# Reshaping a minibinder against a pterin synthase

The starting design is an 83-residue minibinder that lays its first strand alongside a strand of its target, 6-carboxy-5,6,7,8-tetrahydropterin synthase from Novosphingobium, with its first helix resting nearby. Every structure and outcome here comes from computation, with nothing measured in a lab.

Target sequence: MTKALTGASAILQVAHTGPDGRLHGHTYEVTGWWEGEPCAVEMQARLQSWLEKFDHQSLPPRMSRAEDIGRQCMMALGCTAVDVNRPLERLYARIEP

Starting design: SKLSPEEKEVRRLIRKVDKAYLRARKRVLKLLRSKDPKVRERAKKLLAKFPDRSLYDFEYDGKELYLIVGGIRINVNNPDKIQ

In silico complex, binder last:
Amino acid sequence: MTKALTGASAILQVAHTGPDGRLHGHTYEVTGWWEGEPCAVEMQARLQSWLEKFDHQSLPPRMSRAEDIGRQCMMALGCTAVDVNRPLERLYARIEP
Amino acid sequence: SKLSPEEKEVRRLIRKVDKAYLRARKRVLKLLRSKDPKVRERAKKLLAKFPDRSLYDFEYDGKELYLIVGGIRINVNNPDKIQ
């Protein structure tokens, strides 16, 4: 028996103030995965709309980690899994229930 | 109309880094058309650090703004000084 997950990705550019007092910016590739075979284009639009709330902004330190972004995305959009990646740095975060 | 002055400043800094990234990538792409094969080879290696998507980091210390991509640190206001 196979299981299908529908995936959609979008870019998030955010910043946070580090412990050194400097502003650090990161670009993440955020991917949501959903069961139930929803329309991928619709899910991408929802992901993009949600990410726009945070895009090009400074985030509080408690929300600056990739894992925290992923948990918030999962809760907001009902994803089965979320990837929050910085691929050029080879850094990956995956959130699952 | 909803953005605080701090939020507006962060957006301005990110947009400035976005532009710096695009300018740096354009310069690397131009080097691929060099008549010198050594320059073309270096440009190919450098281009791997500048994908066509804006996948970069930045750092701002209150005075200087740095674009960080592929292990390269570029001062946005002085892009000829690579650190």

The binder's Y56, F58 and Y60 pair their backbones with target T27, G25 and L23, while D57 forms a salt bridge with target R86. The helix meets target Q13, H56 and Q57, and a loop covers target L88. Residues belong to the binder unless marked as the target's. Each variant is built from the current lead, initially the starting design, and compared with it.

## 1. R15K, F58P, E59R and Y60L

What is the net effect on predicted binding of R15K, F58P, E59R and Y60L?

Result: A large loss, with no reliable placement on the target. In the current lead, F58 rests against target A15, L23 and G25, and E59 forms a salt bridge with target R22. Proline cannot donate a backbone hydrogen bond for strand pairing, and E59R reverses a charge, so either could contribute.

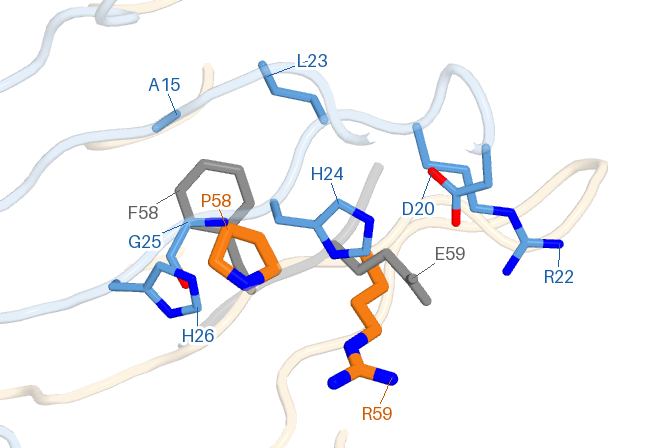
F58P and E59R laid onto the earlier pose near target A15, R22, L23 and G25, with old side chains gray, new ones orange and target residues blue. Throughout, dashed lines are the polar contacts of just the one model drawn; the discussion ignores those that don't recur across predictions.

## 2. R11L

True or false: with R11L, the binder is predicted to bind less well than the current lead.

Result: True, predicted binding falls. R11 lies against target H56 and hydrogen bonds to the backbone of target D55. Leucine's side chain cannot make that bond, a possible explanation, though the variant's pose is uncertain.

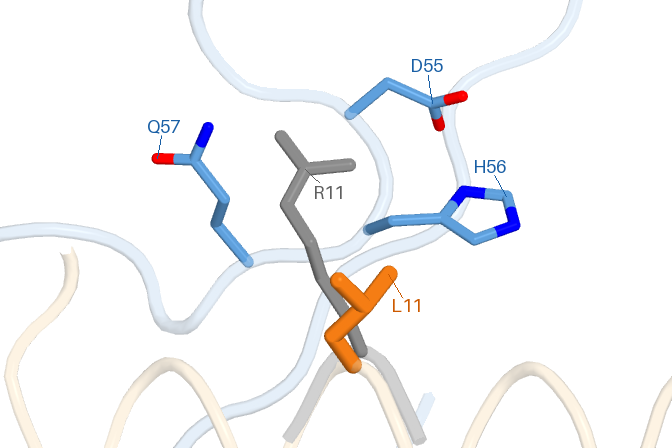
R11L beside target D55, H56 and Q57.

## 3. L55G

Does L55G raise predicted binding?

Result: It doesn't; the prediction is about flat. L55 leans on target L88, whereas glycine only grazes target T27 and L88. The leucine contact appears dispensable, but the change is not kept.

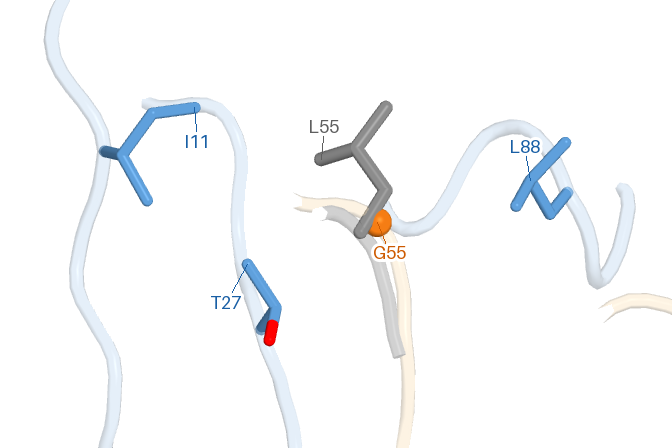
L55G near target I11, T27 and L88.

## 4. R11A, K49R, Y56M and F58E

Do R11A, K49R, Y56M and F58E reduce the expected affinity?

Result: Yes, sharply, and no trustworthy complex emerges. The changes remove side chains that hydrogen bond to target D55 and Q13. F58E also puts a charge where a ring met the nonpolar target A15 and L23, probably a poor match.

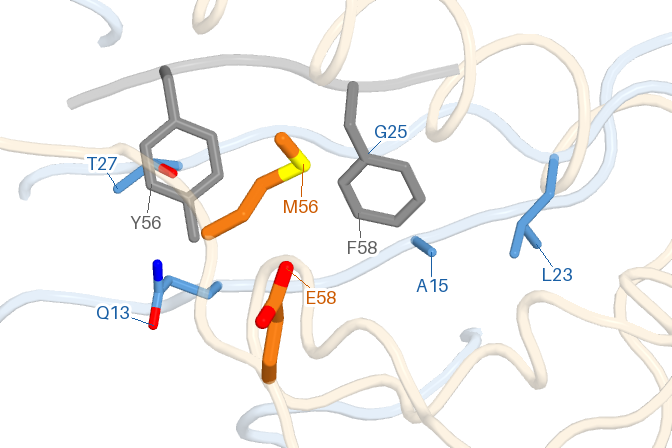
F58E and Y56M laid onto the earlier pose, with target Q13, A15, L23 and T27.

## 5. D18Q and E59K

What do D18Q and E59K together do to modelled binding?

Result: They lower it. D18 hydrogen bonds to target Q13 and H56, which Q18 merely brushes. K59 still meets target H24 but gives up the salt bridge with target R22. Either loss could account for the drop.

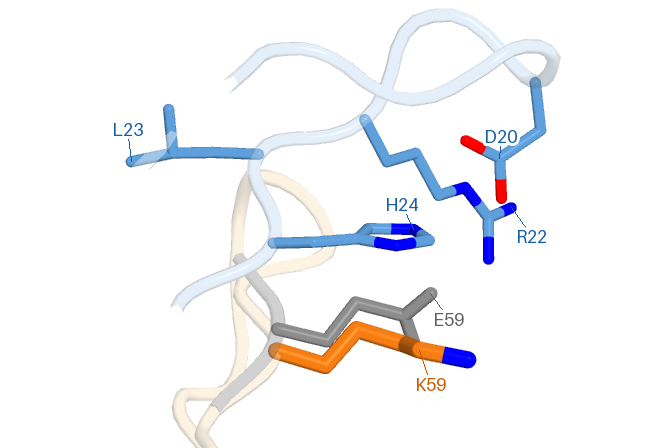
E59K among target D20, R22, L23 and H24.

## 6. F58Y

True or false: F58Y leaves predicted binding weaker than the current lead's.

Result: True, and the variant has no dependable pose. Tyrosine adds only a hydroxyl to the ring that sits on target A15, L23 and G25, suggesting that this patch has little tolerance for extra bulk or polarity.

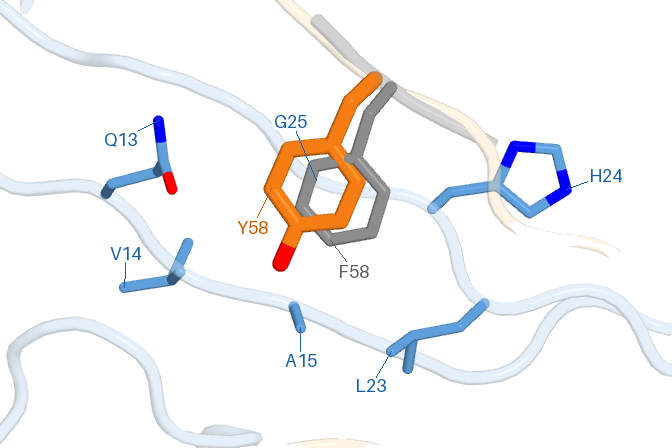
F58Y against target A15, L23 and G25.

## 7. V10Q, I14L, Y60Q and R73E

Do V10Q, I14L, Y60Q and R73E improve computed binding?

Result: They don't; they lower it and leave the placement unresolved. V10 and I14 sit against target Q57 and H56, so reshaping them may unsettle the helix. R73E removes a positive charge near target R22, but any benefit is outweighed.

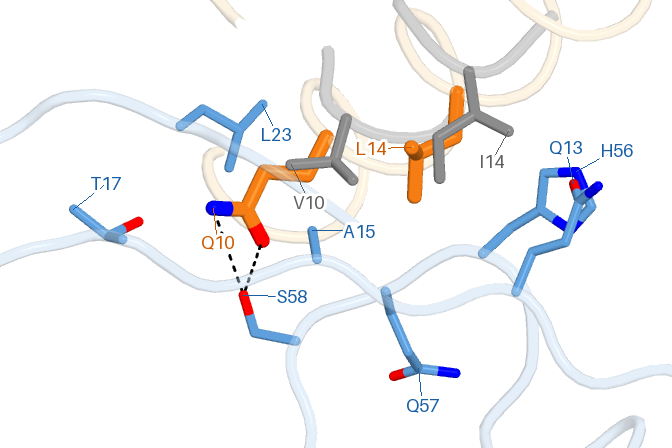
V10Q and I14L near target A15, H56, Q57 and S58.

## 8. L55G and Y56F

Do L55G and Y56F reduce predicted affinity?

Result: No, they raise it, and this variant becomes the current lead. Position 56 trades hydrogen bonds with target Q13 and T27 for nonpolar contact with target L88, while the G55 backbone bonds to target T27. V10 also reaches target A15, though D18 loses its bond to target H56. Since L55G alone was neutral, Y56F probably drives the gain, perhaps helped by glycine's flexibility.

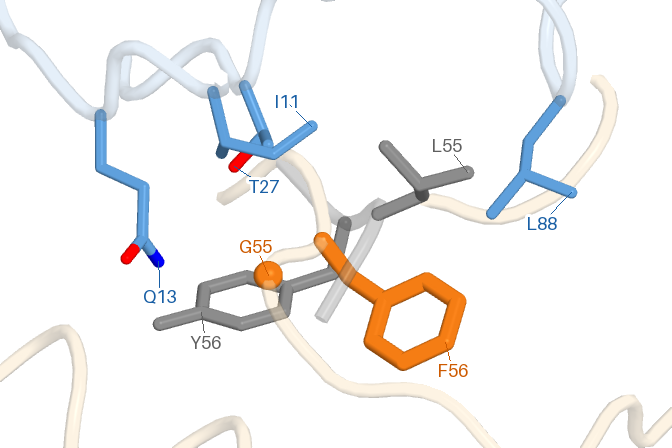
Y56F and L55G with target Q13, T27 and L88.

## 9. E7N

What is the net effect of E7N on modelled binding?

Result: A gain, and N7 joins the current lead. Asparagine keeps glutamate's contact with target Q57 and adds a hydrogen bond to the backbone of target S58, which V10 now also touches. The shorter, neutral amide seems to suit this target loop.

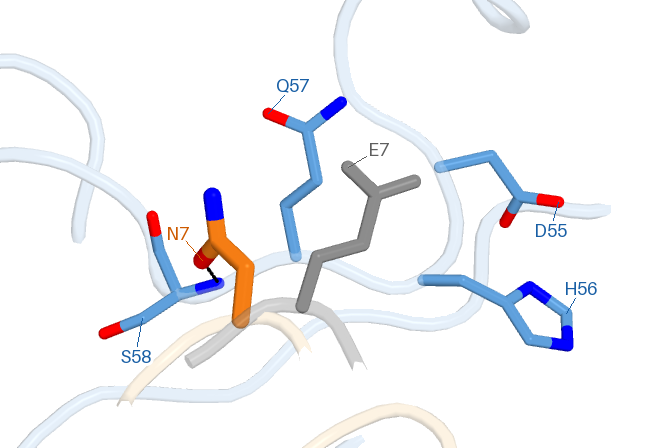
E7N beside target Q57 and S58.

## 10. F56N, F58E, Y60E and I68A

True or false: with F56N, F58E, Y60E and I68A, expected binding falls below the current lead's.

Result: True, by a wide margin, with no credible pose. Aromatic side chains vanish from the stretch whose backbone bonds to target T27, G25 and L23. Their polar replacements probably sacrifice packing and may destabilize the strand.

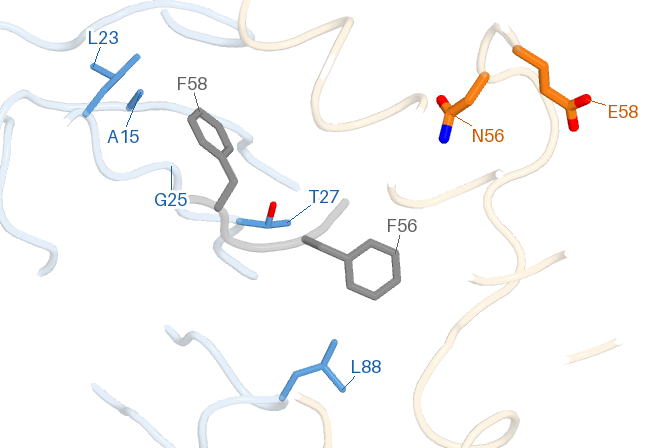
F56N and F58E laid onto the earlier pose, near target L23, G25, T27 and L88.

## 11. D18R, I68R, V69T and G70A

Do D18R, I68R, V69T and G70A raise predicted binding?

Result: They do, and all are carried forward. Positions 18, 68 and 69 stay at the fringe of the interface, and A70 keeps the backbone hydrogen bond to target E89. P51 replaces R53 and F56 against target L88, and E59 is no longer close to the similarly charged target D20. Reduced repulsion may help, but no single change can be credited.

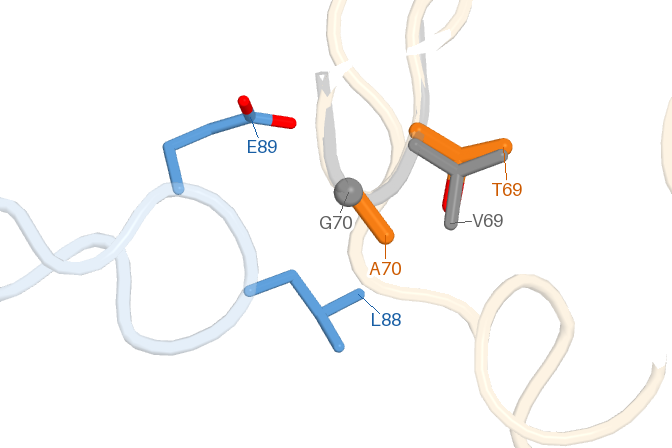
G70A and V69T next to target L88 and E89.

## 12. V10N, G55N, F56H and D57Q

Do V10N, G55N, F56H and D57Q weaken computed affinity?

Result: Yes, greatly, and the binder cannot be placed reliably. Neutral glutamine cannot reproduce the salt bridge from D57 to target R86, and V10N puts a polar group where valine nestles against target A15, Q57 and S58. Both are plausible causes.

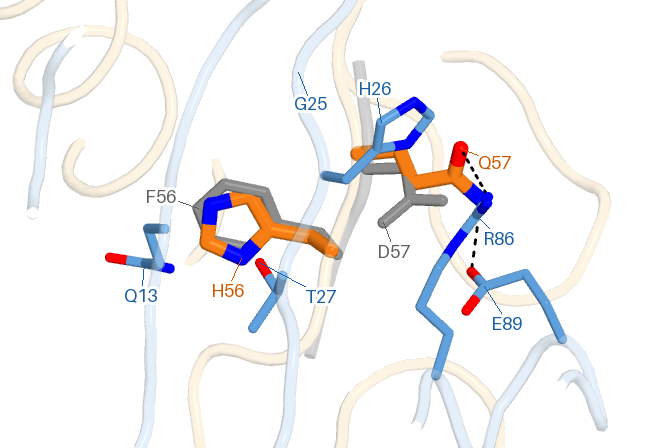
D57Q and F56H with target H26, T27, R86 and E89.

## 13. L13I, F58H and Y60G

Where do L13I, F58H and Y60G leave predicted binding?

Result: Far lower. Backbone pairing with target G25 and L23 survives, but H58 lacks phenylalanine's packing against target L23. I13 and V10 now meet that leucine, while K2 and E6 let go of target Q57 and S58. Strand pairing alone appears insufficient.

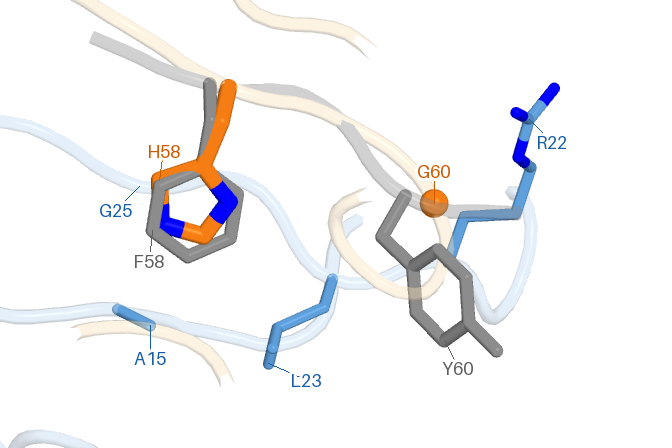
F58H and Y60G alongside target A15, R22, L23 and G25.

## 14. R11H, Y60Q, D61Y and R68N

True or false: R11H, Y60Q, D61Y and R68N make the modelled binding weaker.

Result: True, much weaker. In the current lead, R11, Y60 and D61 contact target H56, L23 and R22 respectively. Both helix and strand may be disturbed, but without a settled pose the cause stays open.

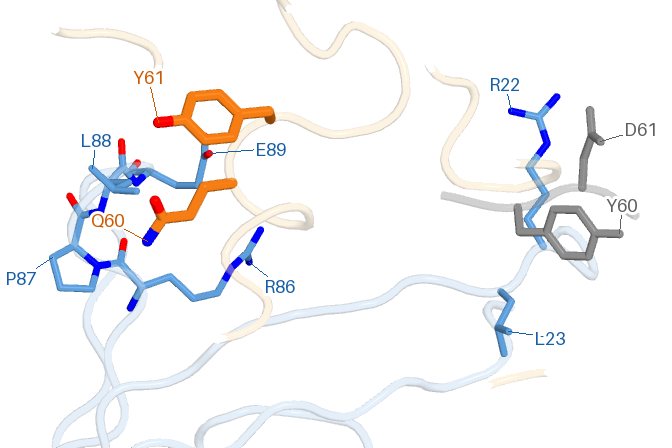
Y60Q and D61Y laid onto the earlier pose, with target R22, L23, R86 and E89.

## 15. L13V

Does L13V increase the expected affinity?

Result: It doesn't; it cuts it steeply. L13 only skims target L23, and valine makes no lasting target contact. Although F56 and F58 gain contacts along the target strand, K2 loses target Q57, and E6 and V10 stop packing against target S58. Valine is shorter and less suited to helices, so it may alter how this one sits.

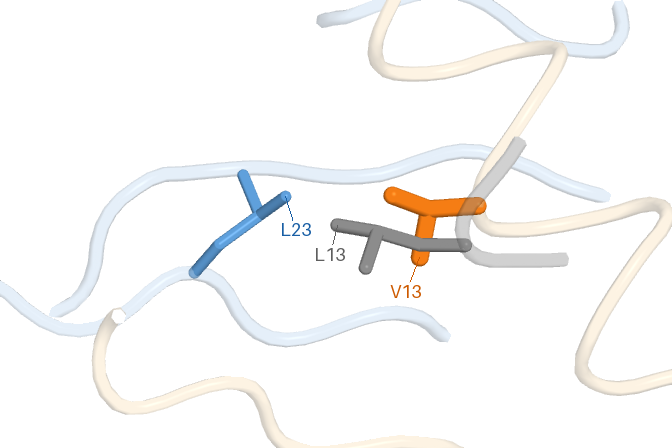
L13V near target L23.

## 16. I14V, G55D and A70L

Do I14V, G55D and A70L reduce predicted affinity?

Result: Yes, severely, leaving no convincing complex. I14V trims a side chain that rests on target Q13 and H56. The other changes enlarge small loop residues near target T27, L88 and E89, which could crowd the interface or strain the loops.

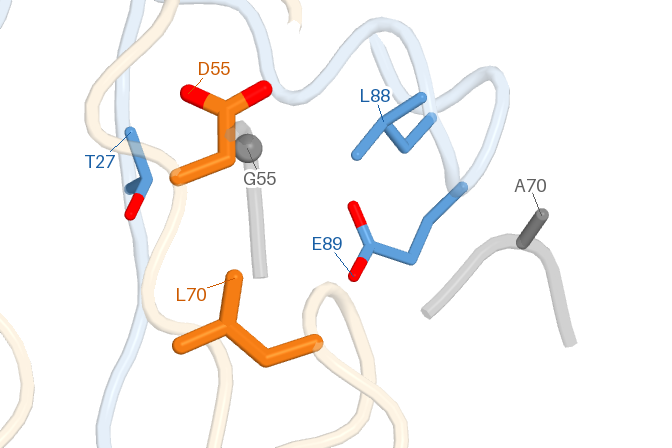
G55D and A70L near target T27, L88 and E89.

## 17. K49L, D52G and E64N

What is the net effect of K49L, D52G and E64N on computed binding?

Result: A gain, making this variant the current lead. None of these positions touches the target consistently, before or after, so the contacts do not explain it.

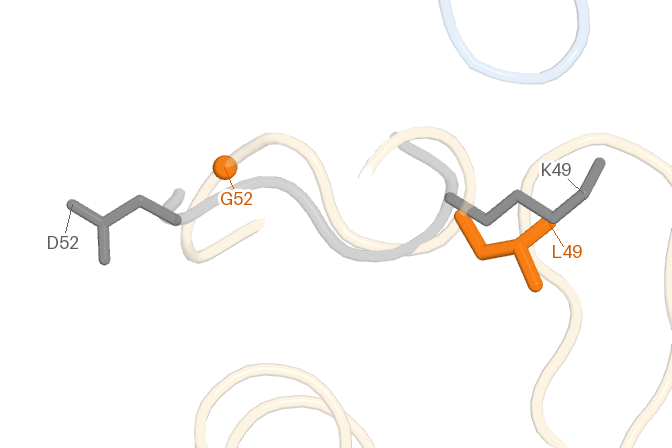
K49L and D52G, with no target residue close enough to draw.

## 18. V10K, Y21R, P51I and E59N

True or false: with V10K, Y21R, P51I and E59N, predicted binding falls short of the current lead's.

Result: True, far short, and the pose is unreliable. Long, charged lysine may fit badly in valine's place against target A15, Q57 and S58. The contacts of P51 with target L88 and E59 with target H24 could suffer too.

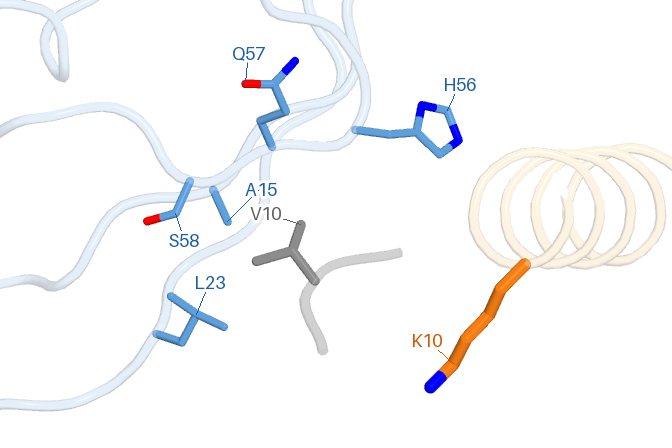
V10K laid onto the earlier pose, near target A15, Q57 and S58.

## What this target wants from a binder

The best design is variant 17, predicted to bind far better than the start. It carries E7N, D18R, K49L, D52G, L55G, Y56F, E64N, I68R, V69T and G70A.

Final design: SKLSPENKEVRRLIRKVRKAYLRARKRVLKLLRSKDPKVRERAKKLLALFPGRSGFDFEYDGKNLYLRTAGIRINVNNPDKIQ

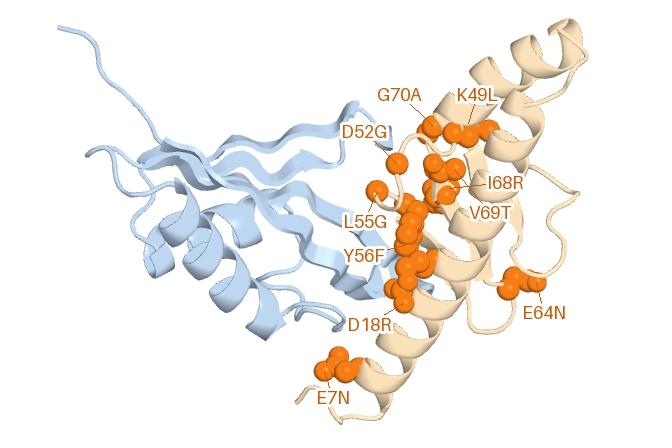
The final complex, with the target pale blue, the binder pale orange and side chains that differ from the start as orange spheres.

The predictions favor a strand that pairs with target G25 and L23 through positions 58 and 60, with phenylalanine at 58 supplying nonpolar packing. Every variant replacing F58 fares worse, even F58Y alone. Nearby, the best design has phenylalanine at 56 beside glycine at 55, and keeps an acidic D57 facing target H26 and R86. Proline at 51 covers target L88, and the backbones of the small A70 and G71 bond to target E89.

On the helix, the predictions favor asparagine at 7 for the backbone of target S58, arginine at 11 against target H56, and leucine over valine at 13. Nonpolar V10 and I14 complete that face.

The modelled results argue against polar residues or proline at 58, polar or charged residues at 10, a positive charge at 59 near target R22, and bulky residues at 70. Most of these warnings come from combined changes, so they are less certain than the single-change evidence at 7, 11, 13 and 58.